# A minibinder for a Streptomyces carboxymuconolactone decarboxylase family protein

Target sequence: MSGNLSARTAAAVALLKESPETLDGFLKLSAIFESTTLDPHSRETVILTVAERSQCHLCVDMHEGKMAALGPAPDPERLAAVRAFTLRVLAASGAVSDEDLADFAKAGYTRRNALEVVLGVGTYTLSTFANRLTRAA

Starting binder, 94 residues: SDDDEDDLERRIKSRVEEQLIFLLLQEIAAASKDKKKEKEIKELIKEFEERLKDFDQNQLKIIEAVIKRLFKNNGVDEELYEKVMKIVRKQLKQ

Structure prediction before any mutation:
């Protein structure tokens, strides 16, 4: 798969087709994010938080579908914590407080998970910015 | 080592195929809002069907759940919804 998207595939992802490198980067980053140590419910929560803040309704609907396929979250309070942390990362451009890090850790997330949240934020900000840019053009 | 590198590459390739399927579905839903894009929608569905052949049953169930939410919430007409869903359900062993 890597590097050789068909002409039909490139046309199908029109949002990013004008820069094959941008499309390739997004696909790889999202695949890497899906392979992180964050549990699947936490990963979808990070993505949904970014998509909701960006007002990408298609993204929200798609990832709510993926969340539904995961089934009920075993710990909704923990997911609230990763959502809150993700919002802090977005609002502070990554410069979250020591208290934010402590609250995240108290909910059972690791320092590694905090960096993985940053990866998810970057990955899905990339797709949102690319979408807004190409639609304005 | 080479073996570890190959295993990681295979996992990433599999995840990339999943992301492509989701992008195709998103594009179909977006394009469905424009009657002028009927030909583009037909091409997107053909690509979706071709790529779907290699997905396992767990992946197909996720894709089914995504179609239900994405298409219904974005006003995809019933005929298009059933056409795309039929493709997925043909590969699901129900």
């Amino acid at each position: 798969m890597s590097g050789n998207l068909s002409a039909r595939t490139a046309a199908a992802v029109a949002l990013l087709k004008e820069s094959p490198e941008t499309l390739d980067g997004f696909l790889k980053l999202s695949a890497i994010f899906e392979s992180t140590t964050l549990d699947p419910h936490s990963r979808e929560t990070v993505i949904l938080t970014v998509a909701e803040r960006s007002q990408c309704h298609l993204c929200v609907d798609m990832h709510e579908g993926k969340m539904a396929a995961l089934g009920p979250a075993p710990d909704p309070e923990r997911l609230a914590a990763v959502r809150a942390f993700t919002l802090r990362v977005l609002a502070a451009s990554g410069a979250v407080s020591d208290e934010d890090l402590a609250d995240f850790a108290k909910a059972g997330y690791t320092r590694r998970n905090a960096l993985e949240v940053v990866l998810g934020v970057g990955t899905y900000t990339l797709s949102t910015f690319a979408n807004r840019l190409t639609r304005a053009a | 080592s080479d073996d570890d590198e190959d295993d990681l590459e295979r996992r990433i390739k599999s995840r990339v195929e999943e992301q492509l399927i989701f992008l195709l579905l998103q594009e179909i839903a977006a394009a469905s809002k424009d009657k002028k894009k009927e030909k583009e929608i037909k091409e997107l569905i053909k690509e979706f069907e071709e790529r779907l052949k290699d997905f396992d049953q767990n992946q197909l169930k996720i894709i089914e759940a995504v179609i239900k939410r994405l298409f219904k919430n974005n006003g995809v007409d019933e005929e298009l919804y059933e056409k795309v869903m039929k493709i997925v359900r043909k590969q699901l062993k129900q």

The site was largely helical. Binder helix 1 lay across hydrophobic target residues, including F26, L27 and I32, while binder helix 3 met the target stretch from L58 to A69, which includes the acidic D61 and E64. All structures and binding effects here are model predictions, and experiments might show otherwise.

## Round 1: E17D

E17D, in binder helix 1, was predicted to be harmless. Glutamate had only grazed target M1, and the shorter aspartate grazed target S2 instead. The starting sequence remained the working design.

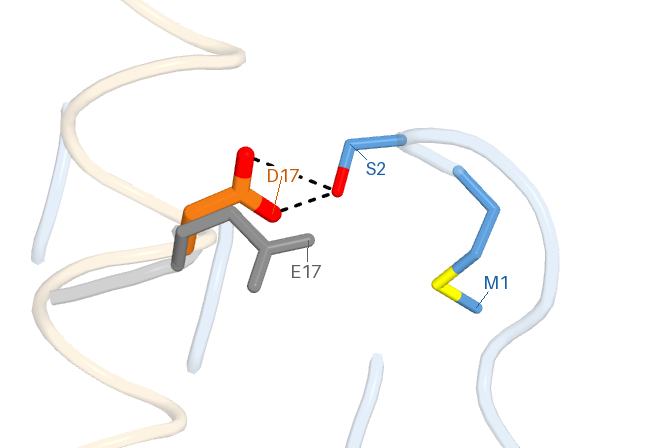
E17D beside target M1 and S2, with the old side chain gray, the new one orange and target residues blue. Each close-up shows one of several predicted models, with close polar atoms joined by dashes; a bond that most other predictions lack is treated as absent in the text.

## Round 2: R69S

R69S, in helix 3, left predicted binding about the same and was not kept. Arginine had packed against target E64 and G65 and formed a salt bridge with E64. Serine instead hydrogen-bonded to the backbone of target D61, while binder N73 lost its bond to that residue. The salt bridge appeared replaceable.

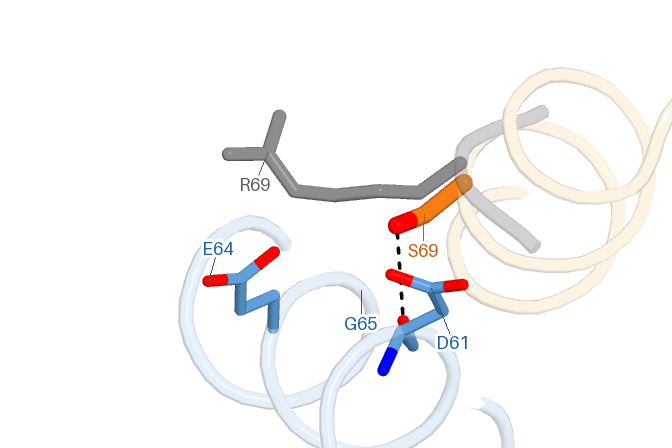
R69S with target D61, E64 and G65.

## Round 3: E17A and K83E

Together, E17A and K83E were predicted to be harmless. Alanine had no stable target contact, nor did either residue at position 83 in helix 4. Binder R15 lost its hydrogen bond to target S35 at no evident cost. Neither substitution was retained.

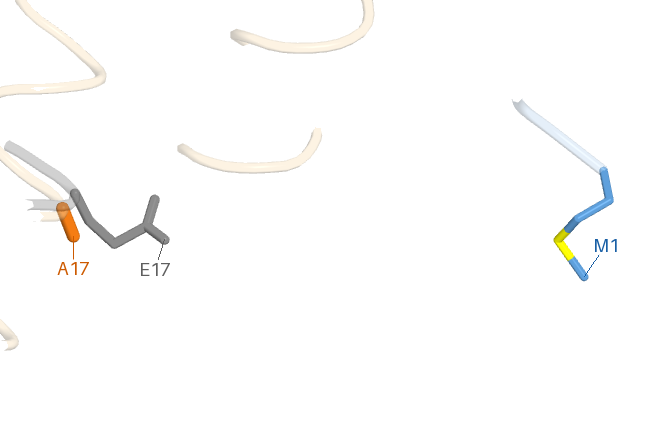
E17A near target M1.

## Round 4: E50D

Predicted binding was essentially unchanged by E50D in helix 2. Neither acid made lasting contact with the target, which probably explains why length mattered little. The working design stood.

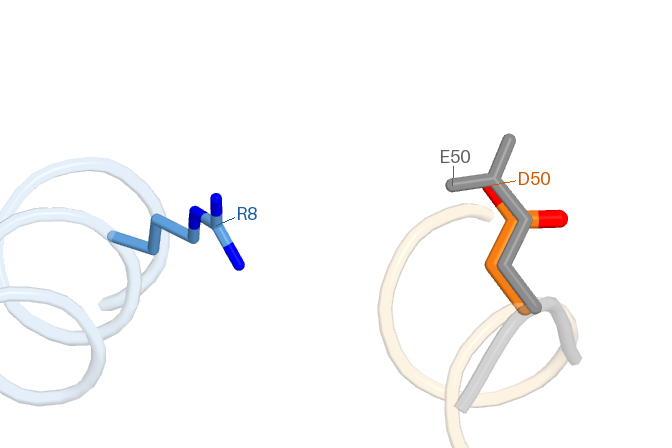
E50D near target R8.

## Round 5: E27I and N73K

E27I with N73K was predicted to diminish binding greatly, and the pair was dropped. Binder E27 had rested against target A14, and N73 had packed against and hydrogen-bonded to target D61. Lysine might in principle pair with that aspartate, but the variant could not be placed reliably, so contacts could not explain the loss.

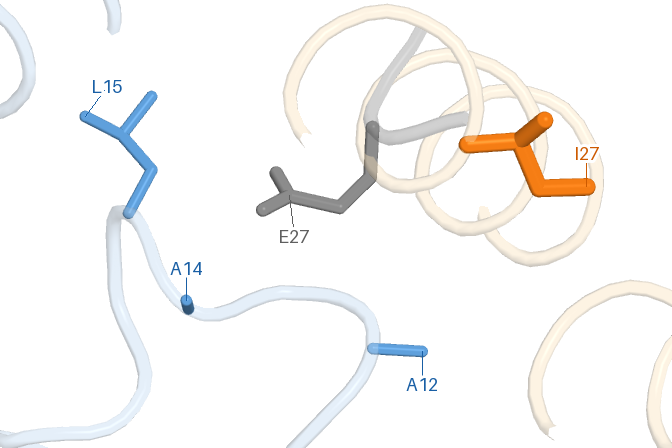
E27I, laid onto the earlier design's pose, with target A12, A14 and L15.

## Round 6: L20Y

L20Y, in helix 1, was predicted to boost binding. Leucine had contacted target L5 and T9, whereas tyrosine packed against target L27, and the binder shifted position. The broad ring may have suited that hydrophobic surface, although the gain could also reflect the new pose. This became the working design.

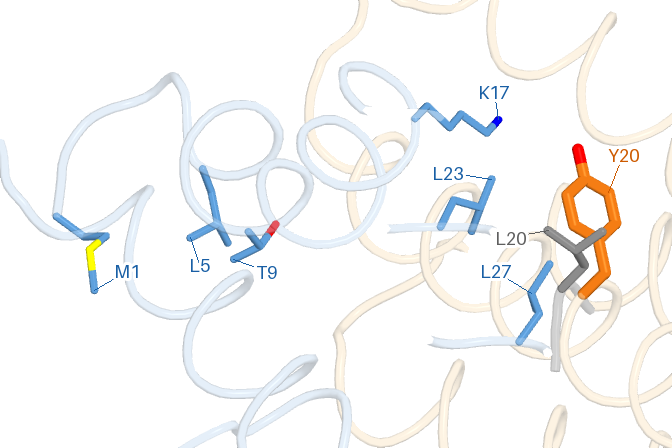
L20Y with target L5, T9 and L27 among the surrounding residues.

## Round 7: R15Q and L23R

Predicted binding was weaker with R15Q and L23R, both in helix 1. Glutamine kept contact with target A31 but lost arginine's salt bridge to target E34 and hydrogen bond to S35. Binder position 23 traded packing on target F26 and L27 for a hydrogen bond to target N131. Placing a charge at a hydrophobic contact was plausibly costly, but either substitution could have contributed. Both were discarded.

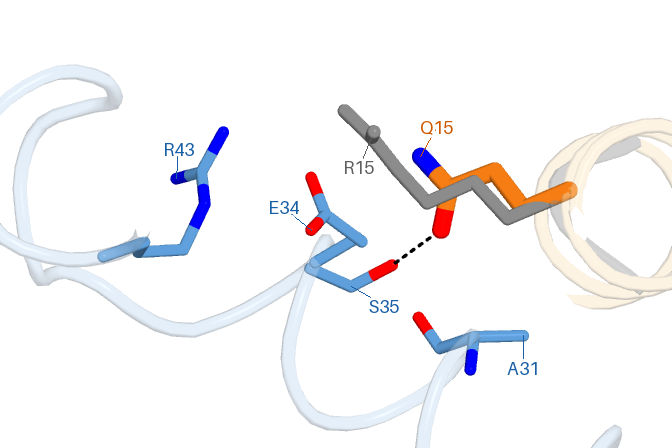
R15Q with target A31, E34, S35 and R43.

## Round 8: E27A

E27A was predicted to be harmless. In the shifted pose, glutamate had packed against target V13 and formed a salt bridge with target K17, while alanine merely brushed V13. The charge pair seemed to add little, perhaps because water competes for such interactions. The working design kept E27.

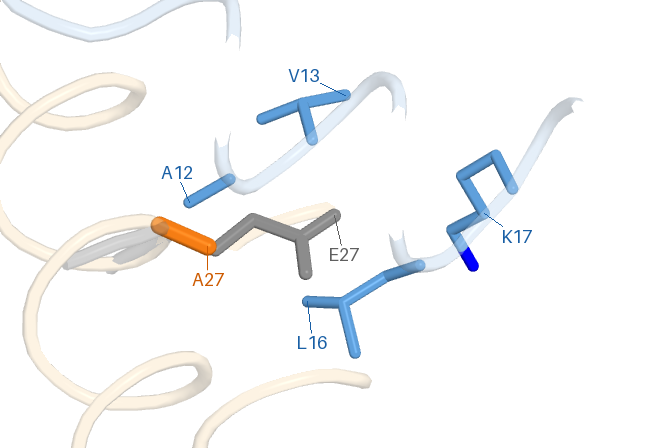
E27A with target V13 and K17.

## Round 9: I12T

I12T, in helix 1, made no appreciable difference to predicted binding and was not adopted. Isoleucine had packed against target I32, and the smaller, polar threonine only skimmed target A31. Isoleucine's contact was apparently modest, or was offset by binder R15 settling against target S35.

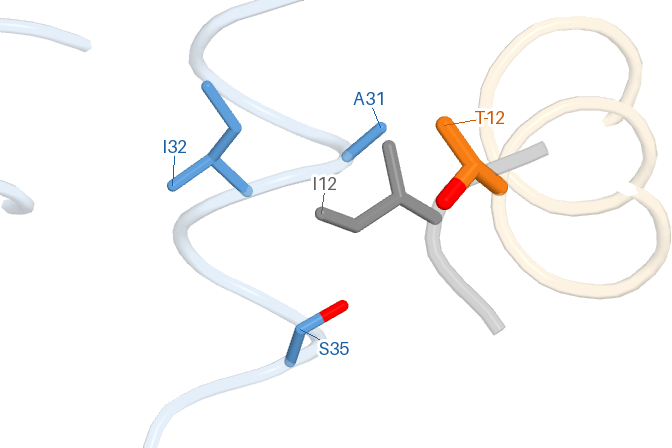
I12T with target A31, I32 and S35.

## Round 10: E27G and L70F

The combination of E27G and L70F was predicted to be harmful. Glycine lost the salt bridge to target K17, a loss alanine had tolerated, but glycine can also destabilize a helix. In helix 3, phenylalanine lay against target D61 and M62 rather than leucine's partner, L58. Binder R69, N73 and N74 each lost a contact, suggesting that the ring disturbed its neighbors. The two effects could not be separated, and the pair was dropped.

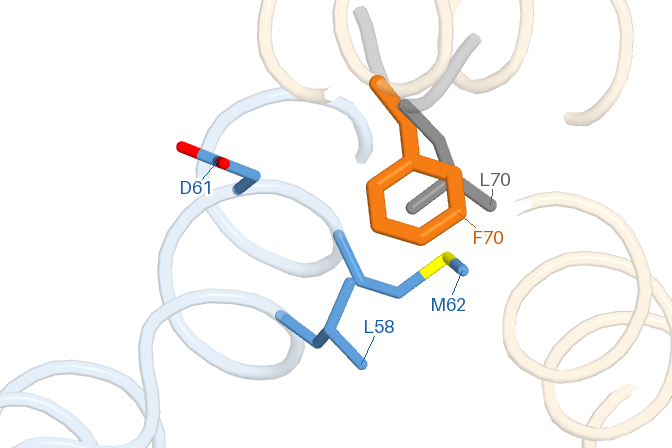
L70F with target L58, D61 and M62.

## Round 11: L23I and K33L

With L23I and K33L in helix 1, predicted binding held steady. Isoleucine retained leucine's contact with target L27 but not F26. Leucine at 33 reached target S6, where lysine had made no regular contact. Position 23 thus seemed to tolerate another aliphatic residue, though compensation was possible. Neither was carried forward.

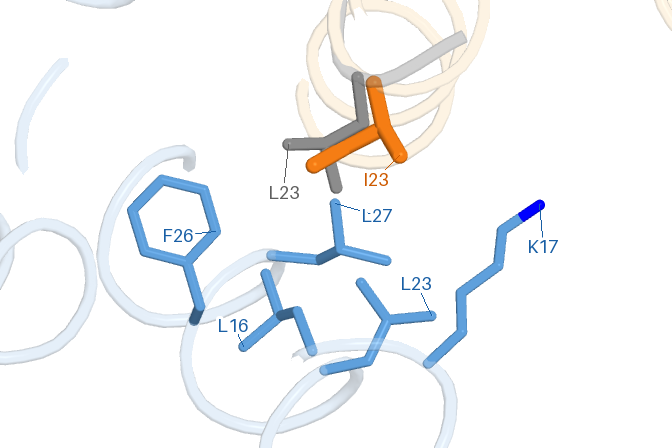
L23I with target F26 and L27.

## Round 12: K37L and N74M

K37L with N74M was predicted to diminish binding. Neither lysine nor leucine at loop position 37 engaged the target. In helix 3, methionine preserved packing on target L58 but could not replace asparagine's hydrogen bond to target D61, and binder R69 also lost contact with D61. Poorer pairing with that acid was a plausible, unproven cause. The working design was unchanged.

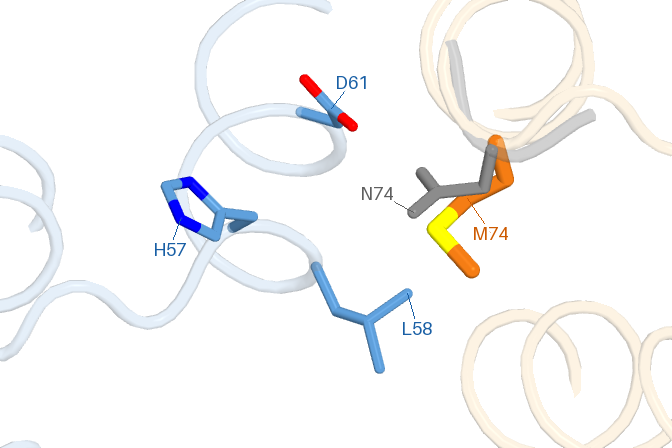
N74M with target H57, L58 and D61.

## Round 13: I12W and K37F

Predicted binding was stronger with I12W and K37F. Isoleucine had reached only target I32, while tryptophan spread across target K28, A31 and I32. Phenylalanine gave the previously unengaged loop position contacts with target R8 and T9. Both rings probably buried more surface, though neither was tested alone. Both joined Y20 in the working design.

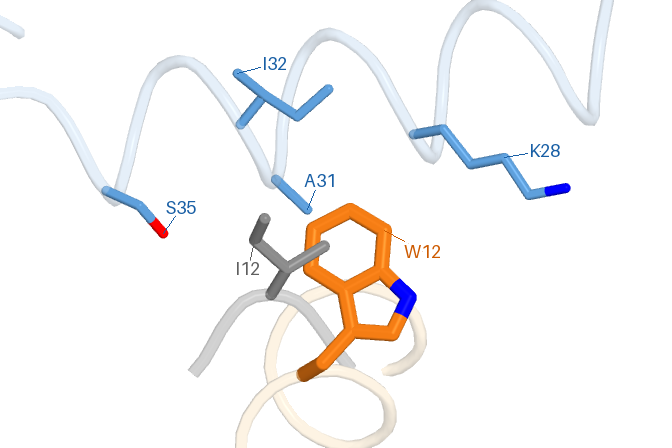
I12W with target K28, A31, I32 and S35.

## Round 14: Q26M and I41V

Q26M and I41V together were predicted to be helpful and were carried forward. In helix 1, glutamine had contacted target M62, and methionine packed against both M62 and L58, a good match for its flexible, nonpolar chain. Binder Q19 and A30 gained contacts with target A31 and A10, respectively, while F37 left target T9. Position 41, in helix 2, stayed out of contact, making methionine the likelier contributor, though it was not isolated.

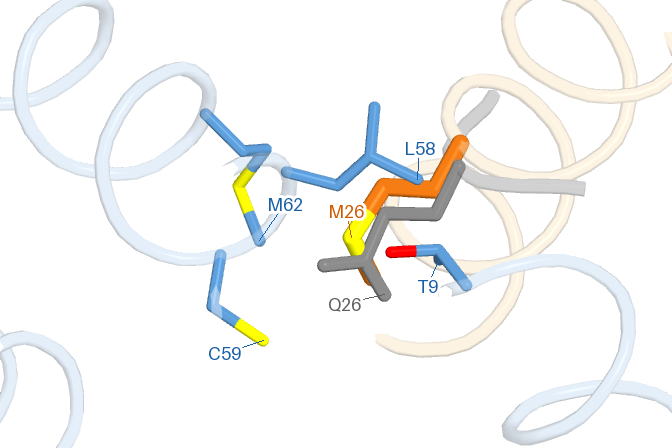
Q26M with target L58, C59 and M62.

## Round 15: N74Q

N74Q was predicted to be harmless. Like asparagine, glutamine packed against target L58 and hydrogen-bonded to target D61. Set beside the methionine variant, this suggested that an amide mattered more than exact length. The working design kept N74.

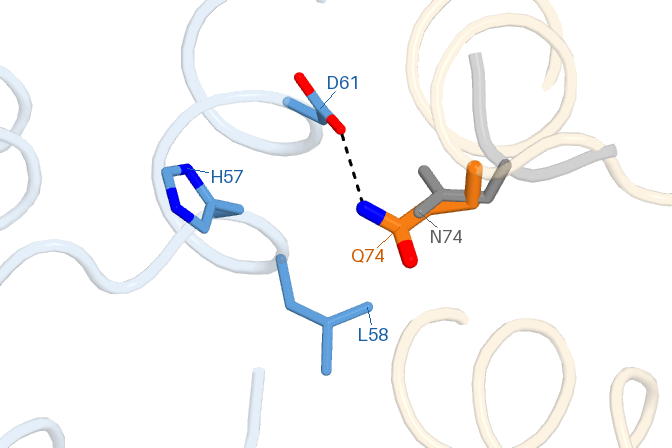
N74Q with target H57, L58 and D61.

## Round 16: E27K and F37P

E27K plus F37P gave weaker predicted binding. Lysine still touched target V13 but replaced the salt-bridge partner of target K17 with a like charge. Proline lost the contacts that phenylalanine by then made with target G3 and N4, and the binder shifted. Since alanine at 27 had been tolerated, losing the salt bridge alone seemed an unlikely cause. Repulsion, the missing ring or a stiffer loop could each have mattered. Neither substitution was kept.

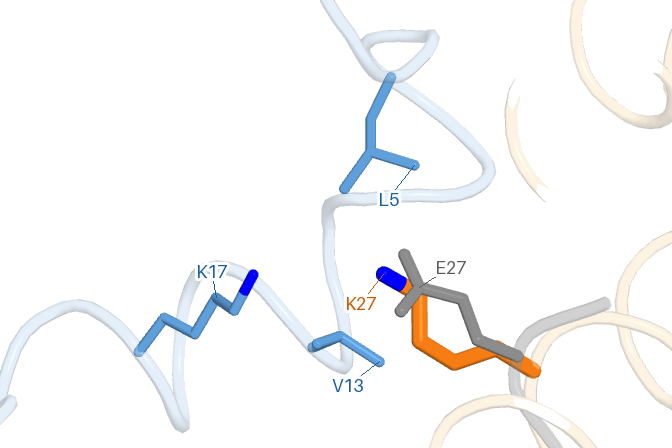
E27K with target L5, V13 and K17.

## Round 17: Q19K and I62N

Q19K with I62N was predicted to be very harmful. In helix 1, glutamine had packed against target S30 and A31. Lysine kept S30 and gained a salt bridge to target E34, but sat near the positive target K66. In helix 3, asparagine scarcely reached target A69, which isoleucine had packed against, and binder V66 lost contact with target G65. Repulsion and lost hydrophobic packing may both have contributed. The pair was rejected.

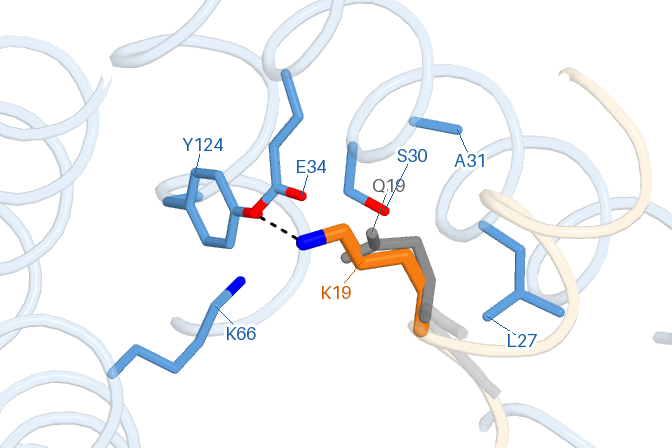
Q19K with target S30, A31, E34 and K66.

## The resulting design

The best design came from round 14 and carried I12W, L20Y, Q26M, K37F and I41V. Its predicted binding was much stronger than the starting binder's, and its interface was modelled with confidence.

Final sequence: SDDDEDDLERRWKSRVEEQYIFLLLMEIAAASKDKKFEKEVKELIKEFEERLKDFDQNQLKIIEAVIKRLFKNNGVDEELYEKVMKIVRKQLKQ

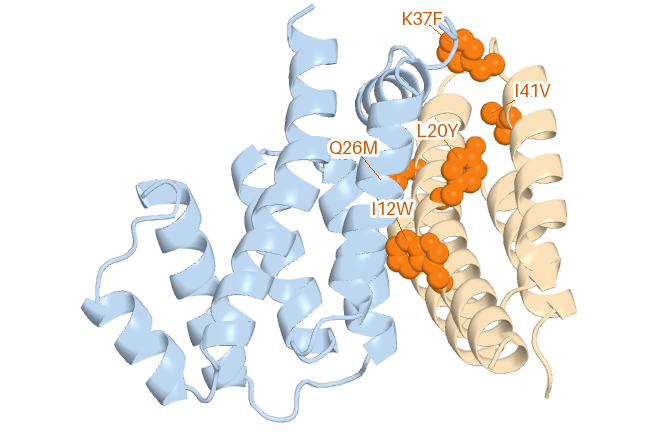
The final complex, with the target pale blue, the binder pale orange and side chains that differ from the start as orange spheres.

## What this target wants from a binder

The predictions favored broad hydrophobic coverage from binder helix 1: Y20 on target L27, W12 across target K28, A31 and I32, an aliphatic residue at 23 near target V13 and F26, and M26 on target L58 and M62. The unvaried F22 covered target M62 and K66, and loop residue F37 reached the target's N-terminal region. Among the gains, only Y20 was tested alone.

On binder helix 3, the favored pattern was nonpolar I62, V66 and L70 along target L58 to A69, with amides at 73 and 74 facing target D61. Asparagine or glutamine served at 74. The salt bridges from binder E27 and R69 were each dispensable, and positions 17, 50 and 83 seemed to matter little.

The predictions argued against positive charges at binder positions 19, 23, 27 and 73, polar residues at 62, an aromatic ring at 70, methionine at 74 and proline at 37. Glutamine at 15 and glycine or isoleucine at 27 also appeared only in variants predicted to be weaker. All were tested in pairs, so each warning remains provisional.